The starting design is a 122-residue nanobody modelled against a Deinococcus HigB family toxin from a type II toxin-antitoxin system. All structures and binding outcomes here are computed predictions, not measurements.

Target: MGMNVISKRPLQAFWEKHADAREPLEAWYKTIRSRDLVSFEDLRTTFPYVDHVGPDYLIFNIKGNRYRLITRVKYVAKTLWIKDVLTHDEYSAWTPGD

Starting design: QVQLQESGGGLVQPGGSLRLSCSASGSSIEIYSAGWYRQALGKQRELVANIASQGNTYYIDSVKGRFTISRDNAKNMVYLQMNSLKPEDTAVYFCNANIVDPGEPDLSRIYWGQGTQVTVSS

The predicted pose of the binder on its target:
Amino acid sequence: MGMNVISKRPLQAFWEKHADAREPLEAWYKTIRSRDLVSFEDLRTTFPYVDHVGPDYLIFNIKGNRYRLITRVKYVAKTLWIKDVLTHDEYSAWTPGD
Amino acid sequence: QVQLQESGGGLVQPGGSLRLSCSASGSSIEIYSAGWYRQALGKQRELVANIASQGNTYYIDSVKGRFTISRDNAKNMVYLQMNSLKPEDTAVYFCNANIVDPGEPDLSRIYWGQGTQVTVSS
Repeated sequence: MGMNVISKRPLQAFWEKHADAREPLEAWYKTIRSRDLVSFEDLRTTFPYVDHVGPDYLIFNIKGNRYRLITRVKYVAKTLWIKDVLTHDEYSAWTPGD
Repeated sequence: QVQLQESGGGLVQPGGSLRLSCSASGSSIEIYSAGWYRQALGKQRELVANIASQGNTYYIDSVKGRFTISRDNAKNMVYLQMNSLKPEDTAVYFCNANIVDPGEPDLSRIYWGQGTQVTVSS
């Protein structure tokens, strides 16, 4: 049983503006939902460039270095929330909020 | 075998400053990401700040503007500059790091230091 991912809408909104992000984001979505994530170290075996910021942010590279997918995770709930998708330049100014 | 060692703790008056250092030692290691945690007497260990592999930083609200996390990758060092210290900052401070062997860069392990005491008291 894989991760519960909430939701696909921010991905769709992003690839409407950045069509080349669609295939990589759909592949990411399929892959993450097929995995039981138990730790950051376990996640890196599948996504070696994933980053961890603050208590629960996971940052994924999408289409190489072009895009960053911002998520929050709760491992005990097997849940991952999609917060935003940013271009590389937008991410360089991003800081954790909420 | 990888070891993390904190230093720079001590006794300081309110309003003072301390700089904590965390040294990662071992063969064939790189710091992927790192963080500082603290544990006050009788409380759970809490995250204070972390620095991600790409350099983005995070701070809990109670230390924003007062503390700065940084690192020196060439020296395998992580730092926490603590300014405007308050009695509430009194705790044992621990560093942790996800450490990568460059020969196996897809794998990492998390390591913890043994802690350094910071006491803010008049």

Numbering is sequential along each chain, and residues belong to the binder unless marked as the target's. CDR2 lies along target Asp51 to Pro55, while Tyr32 of CDR1 rests on target Phe40 and Arg44 and hydrogen-bonds to the backbone of target Tyr49 and Val50. CDR3 meets the target helix carrying Glu41 and Arg44.

## Round 1: Positions 105 to 107

The changes are Pro105 to Ala, Asp106 to Glu and Leu107 to His. The Pro105 backbone hydrogen-bonds to target Arg44, Asp106 rests on target Pro48, and Leu107 makes little contact. Predicted binding is much weaker. No reliable pose emerges; losing proline's rigidity may unsettle CDR3.

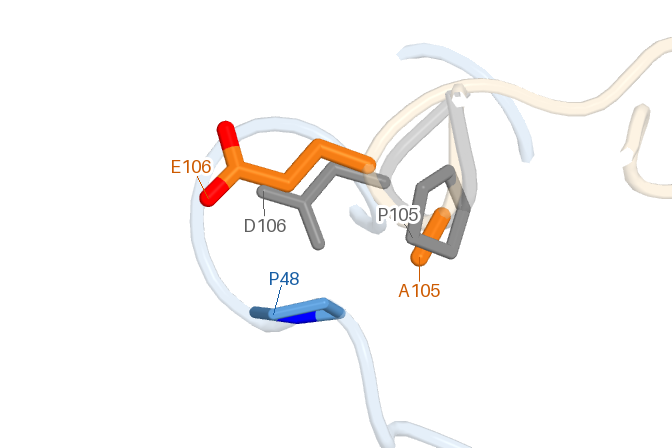
Asp106 to Glu and Pro105 to Ala are overlaid on the parent pose near target Pro48, with old side chains gray, new ones orange and target residues blue. Only one of the repeated predictions is pictured each time, with dashes for its possible hydrogen bonds; only those that persist from model to model count as bonds in the text.

## Round 2: Two serines

Ser53 to Thr and Ser108 to Pro replace hydrogen-bond partners of target Asp51 and Arg44, respectively. The pair is expected to hurt greatly. The binder cannot be placed with confidence, possibly because proline removes a hydroxyl and constrains the backbone.

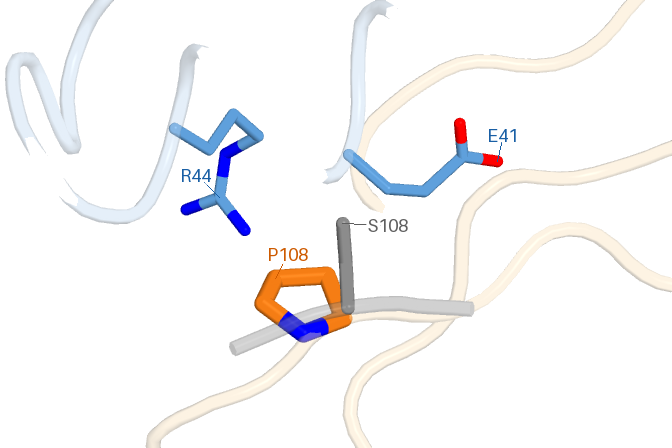
Ser108 to Pro is overlaid on the parent pose beside target Glu41 and Arg44.

## Round 3: Tryptophan and two acids

Asn56 to Trp alters a hydrogen-bond partner of target Tyr91, while Pro105 to Glu and Ser108 to Asp alter two partners of target Arg44. The variant underperforms in silico. Acids might seem to suit arginine, but without a dependable pose the cause stays unclear.

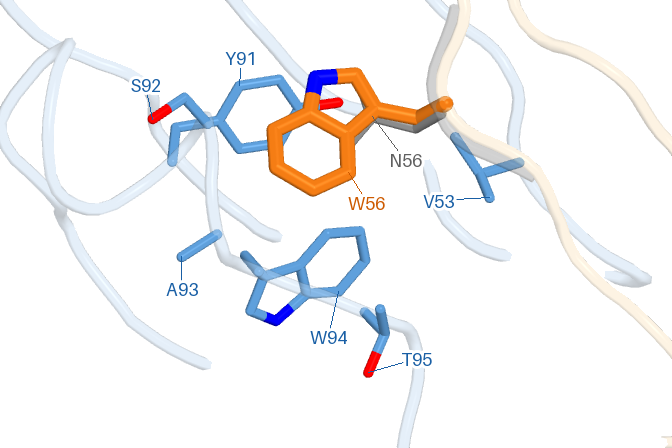
Asn56 to Trp is overlaid on the parent pose near target Tyr91 and Trp94.

## Round 4: Positions 53, 57 and 108

This round combines Ser53 to Gln, Thr57 to Leu and Ser108 to Asp. The serines bond to target Asp51 and Arg44, and Thr57 grazes target Val53 and Pro96. The combination is predicted to destabilize the complex severely. Its pose is uncertain, though disrupted serine hydrogen bonds are a plausible cost.

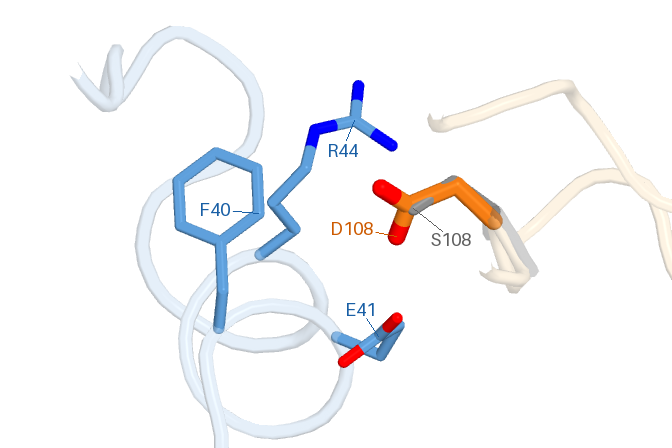
Ser108 to Asp is overlaid on the parent pose near target Glu41 and Arg44.

## Round 5: Position 56

Asn56 to Lys replaces an amide that touches and hydrogen-bonds to target Tyr91. Predicted binding is stronger, and this becomes the parent sequence. Lysine lies against target Val53 and Tyr91 and bonds to the backbone of target Tyr91, Ser92 and Trp94. Its long chain probably delivers a positive charge to carbonyls exposed at the helix end.

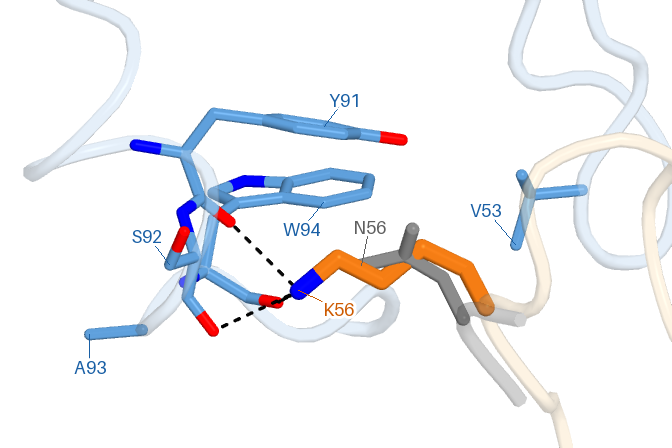
Asn56 to Lys appears with target Val53, Tyr91, Ser92 and Trp94.

## Round 6: Positions 52 and 106

Ala52 to Ser accompanies Asp106 to Gly. Ala52 only brushes target Asp51 to Val53, and Asp106 contacts target Pro48. The variant outperforms by a wide margin in silico and becomes the parent sequence. Ser52 hydrogen-bonds to target Asp51 and fits against target Val53, while Gly106 makes little contact. Lys56 also gains packing with target Trp94, and Asn98 a bond to target Glu41. The small hydroxyl plausibly suits this strand, though neither change is tested alone.

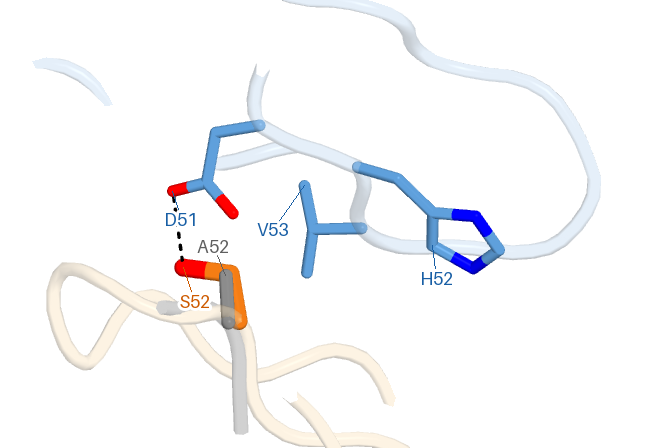
Ala52 to Ser faces target Asp51, His52 and Val53.

## Round 7: Two amides

The changes are Gln54 to Ile and Asn98 to Gln. The Gln54 backbone bonds to target Asp51; Asn98 touches target Phe40 and bonds to target Glu41. Together they are expected to hurt substantially. Ile54 meets target Tyr91 and Gln98 keeps target Phe40, but both hydrogen bonds and some Lys56 packing disappear, which likely explains the loss.

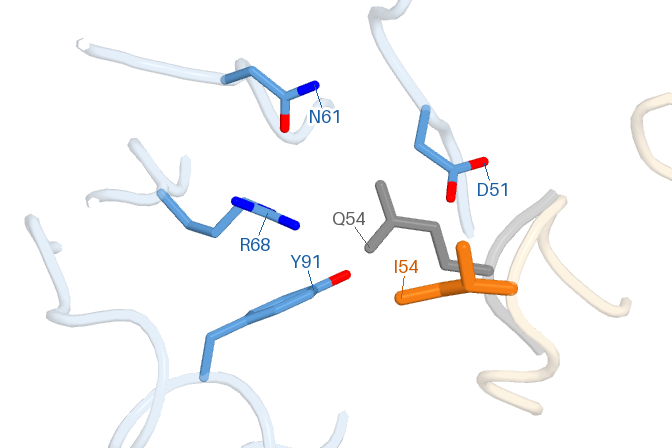
Gln54 to Ile is shown among target Asp51, Asn61, Arg68 and Tyr91.

## Round 8: All three loops

Tyr32 to Glu, Ser52 to Gly and Arg109 to Gly remove the ring on target Phe40 and Arg44, a hydroxyl bonded to target Asp51, and a faint contact with target Glu41. Predicted binding is far weaker. Glu32 rests only on target Tyr49, and the glycines hardly reach the target. Lost aromatic packing and hydrogen bonds are probably responsible.

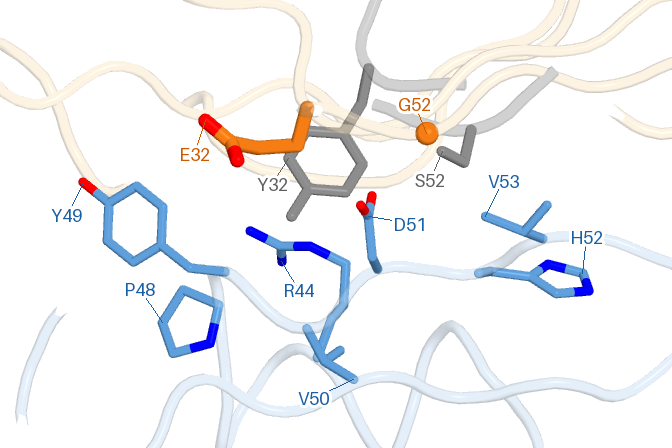
Tyr32 to Glu and Ser52 to Gly appear with target Arg44, Tyr49 and Asp51.

## Round 9: Three CDR2 positions

Ser52 to Ala and Gln54 to Arg alter two partners of target Asp51, while Lys56 to Tyr replaces the amine at the target's helix end. The variant underperforms heavily in silico. In a different pose, Arg54 bonds to the backbone of target Tyr91 and Ser92, and Tyr56 meets target Val53 and Pro96. These contacts apparently cannot replace those of serine and lysine.

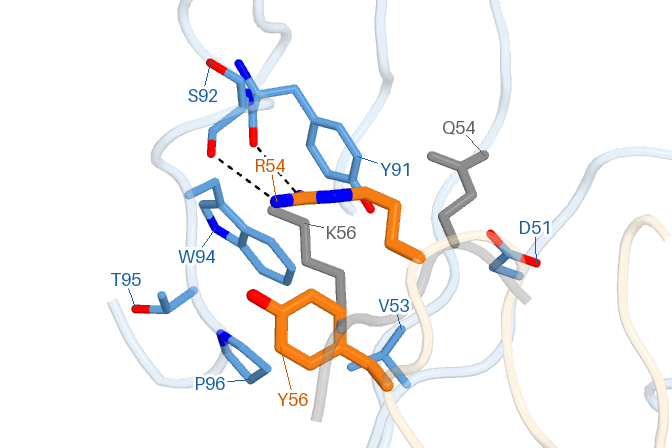
Lys56 to Tyr and Gln54 to Arg appear with target Val53, Tyr91, Ser92 and Pro96.

## Round 10: Position 33

Ser33 to His enlarges a residue that just grazes target Phe40. Predicted binding is essentially unchanged, so the parent sequence stays. Histidine settles against target Phe40 and His52, a gain perhaps offset by losing the bond from Asn98 to target Glu41.

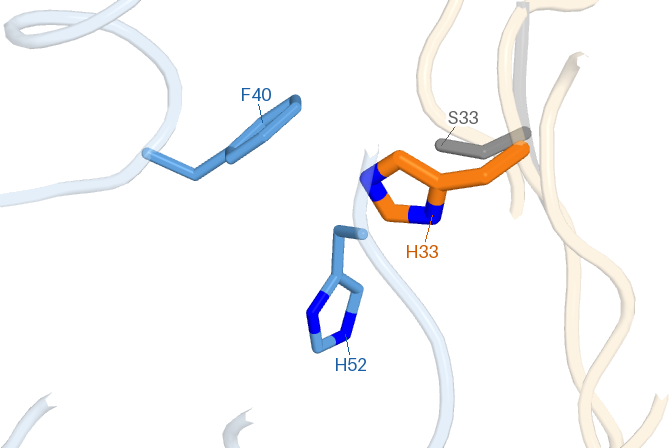
Ser33 to His sits beside target Phe40 and His52.

## Round 11: Position 58

Tyr58 to Ile removes a ring lying across target Gly54, Pro55 and Pro96. This is predicted to destabilize the complex greatly. The pose shifts, with Ile58 against target Trp94, Thr95 and Pro96. A flat ring probably suits the glycine and proline surface better than a branched chain.

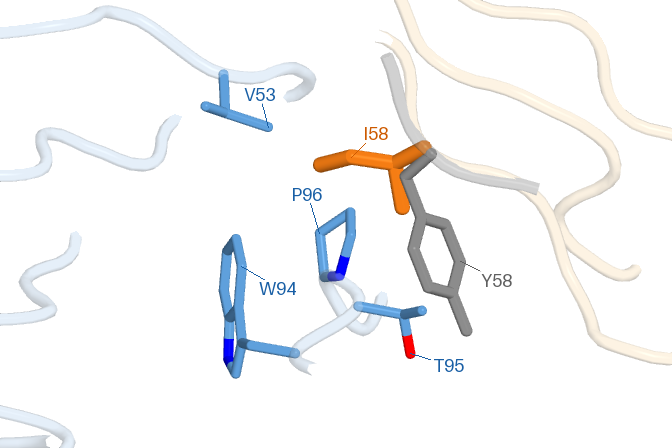
Tyr58 to Ile is shown near target Trp94 to Pro96, with the old binder overlaid on the new pose.

## Round 12: Positions 33, 104 and 110

Ser33 to His returns with Glu104 to Val and Ile110 to Asp. Ser33 grazes target Phe40, Glu104 has no lasting contact, and Ile110 leans on target Glu41. The set is expected to help and is carried into the parent sequence. His33 again meets target Phe40 and His52, now with the Asn98 bond intact, and Ser108 regains packing against target Arg44. Yet Val104 finds no steady partner and Asp110 puts a like charge near target Glu41, so the contacts only partly explain the gain.

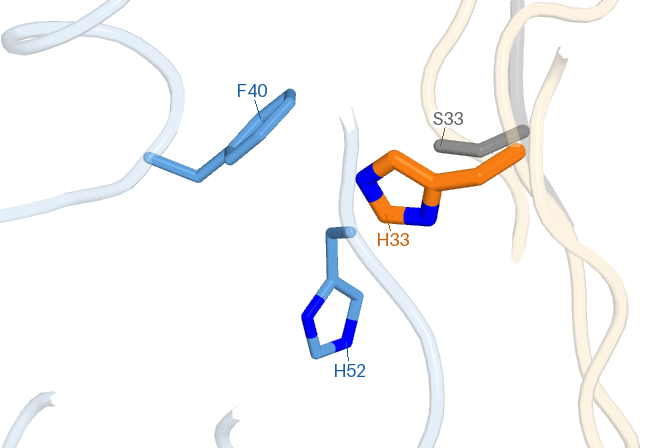
Ser33 to His is drawn with target Phe40 and His52.

## Round 13: Positions 52 and 58

Ser52 to Val and Tyr58 to Leu replace the hydroxyl bonded to target Asp51 and the ring on target Pro55 and Pro96. Predicted binding is much weaker. No trustworthy pose results, and either loss could contribute.

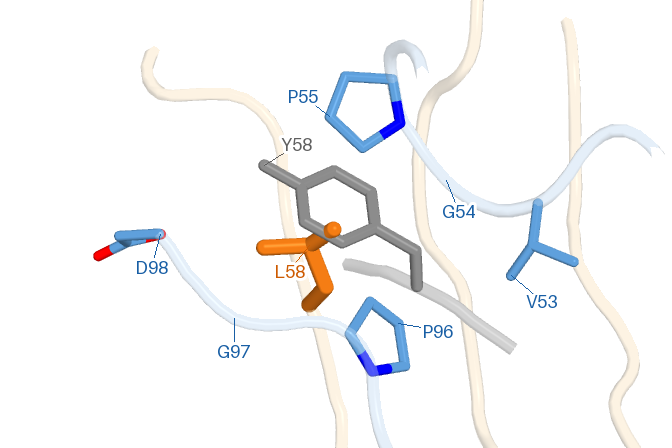
Tyr58 to Leu appears near target Gly54, Pro55 and Pro96.

## Round 14: Position 52

Ser52 to Leu alters only the residue against target Asp51 and Val53. In silico, it underperforms sharply. The pose is unresolved, but leucine's side chain cannot hydrogen-bond and is probably too bulky here.

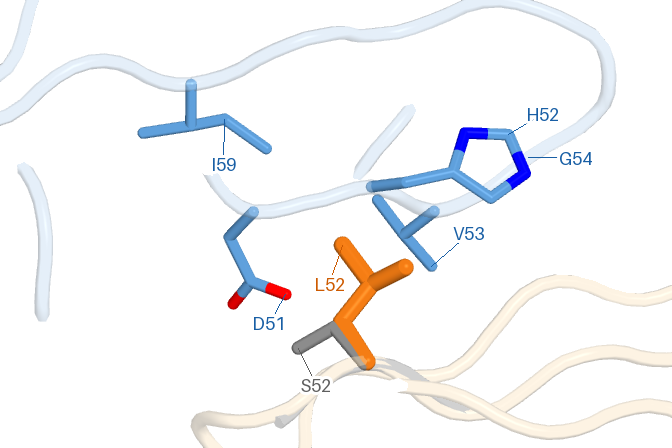
Ser52 to Leu is overlaid on the parent pose near target Asp51, Val53 and Ile59.

## Round 15: Positions 50 and 108

Asn50 to Val comes with Ser108 to Ala. Asn50 contacts target Val53 and bonds to the target Gly54 backbone, while Ser108 touches target Arg44. The pair is expected to hurt badly. Placement is unreliable, perhaps because valine's side chain cannot make that bond.

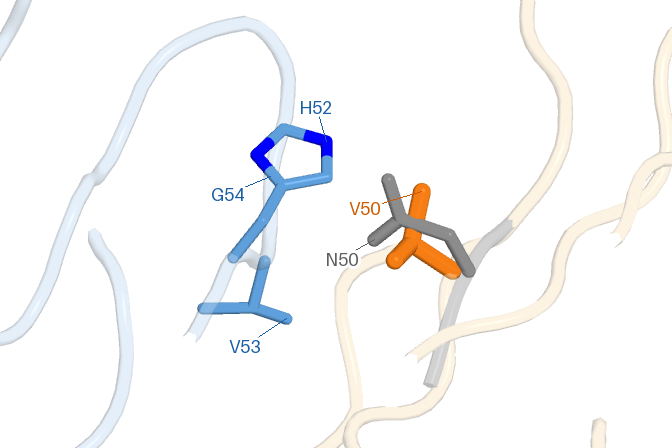
Asn50 to Val is overlaid on the parent pose along target His52 to Gly54.

## Round 16: Positions 33 and 56

His33 to Ser removes the ring on target Phe40 and His52, and Lys56 to Tyr removes the amine bonded to target Tyr91, Ser92 and Trp94. The complex is predicted to be strongly destabilized. Ser33 bonds to target His52. Tyr56 contacts target Val53, Ile59 and Trp94 but keeps only the backbone bond to target Tyr91, suggesting that packing is a poor substitute for lysine's bonds, although the loss of His33 may also matter.

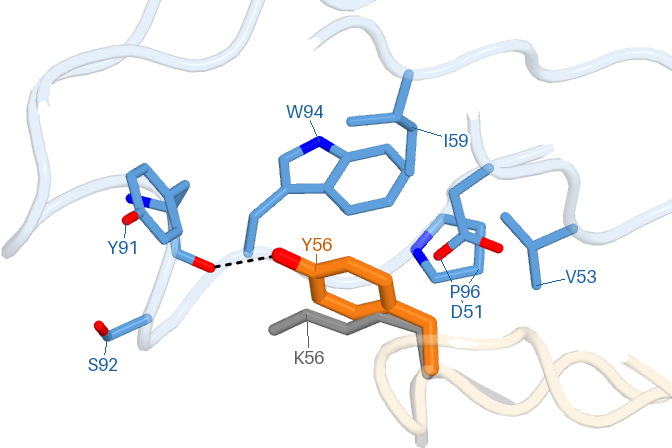
Lys56 to Tyr lies among target Val53, Ile59, Tyr91 and Trp94.

## Round 17: Position 50

Asn50 to Gln lengthens the amide against target Val53 and Gly54. Predicted binding is weaker. Gln50 bonds to the backbone of target His52 and Gly54 but no longer packs against the glycine. The contacts offer no clear explanation, though the extra length may fit less well.

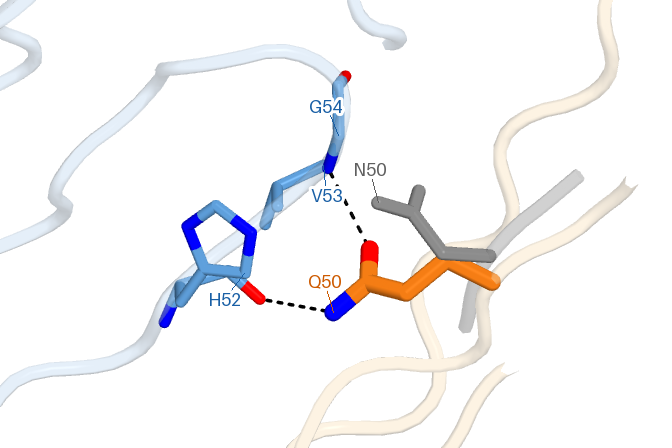
Asn50 to Gln faces target His52, Val53 and Gly54.

## What the predictions favor

The best design comes from round 12 and far outperforms the start in silico. It carries Ser33 to His, Ala52 to Ser, Asn56 to Lys, Glu104 to Val, Asp106 to Gly and Ile110 to Asp.

Final design: QVQLQESGGGLVQPGGSLRLSCSASGSSIEIYHAGWYRQALGKQRELVANISSQGKTYYIDSVKGRFTISRDNAKNMVYLQMNSLKPEDTAVYFCNANIVDPGVPGLSRDYWGQGTQVTVSS

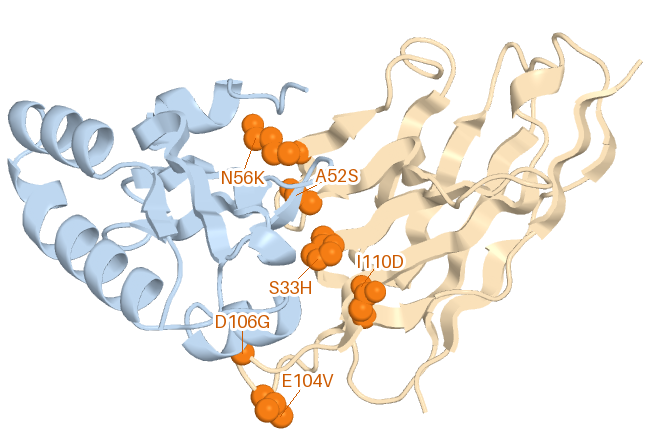
The final complex shows the target in pale blue and the binder in pale orange, with changed side chains as orange spheres.

The predictions favor compact polar side chains along target Asp51 to Gly54, supplied by Asn50, Ser52 and Ser53, and a long, positive Lys56 reaching the backbone around target Tyr91. Rings flank this core: Tyr58 covers target Pro55 and Pro96, while Tyr32 and His33 meet target Phe40, although His33 alone brings no gain. Asn98 and Ser108 add small polar partners for target Glu41 and Arg44.

Single changes argue against leucine at 52, a longer amide at 50 and an aliphatic replacement for the ring at 58. Replacing Tyr32, Ser53, Gln54, Asn98 or Ser108, or putting tyrosine at 56, also looks unfavorable, though that evidence comes only from combined changes.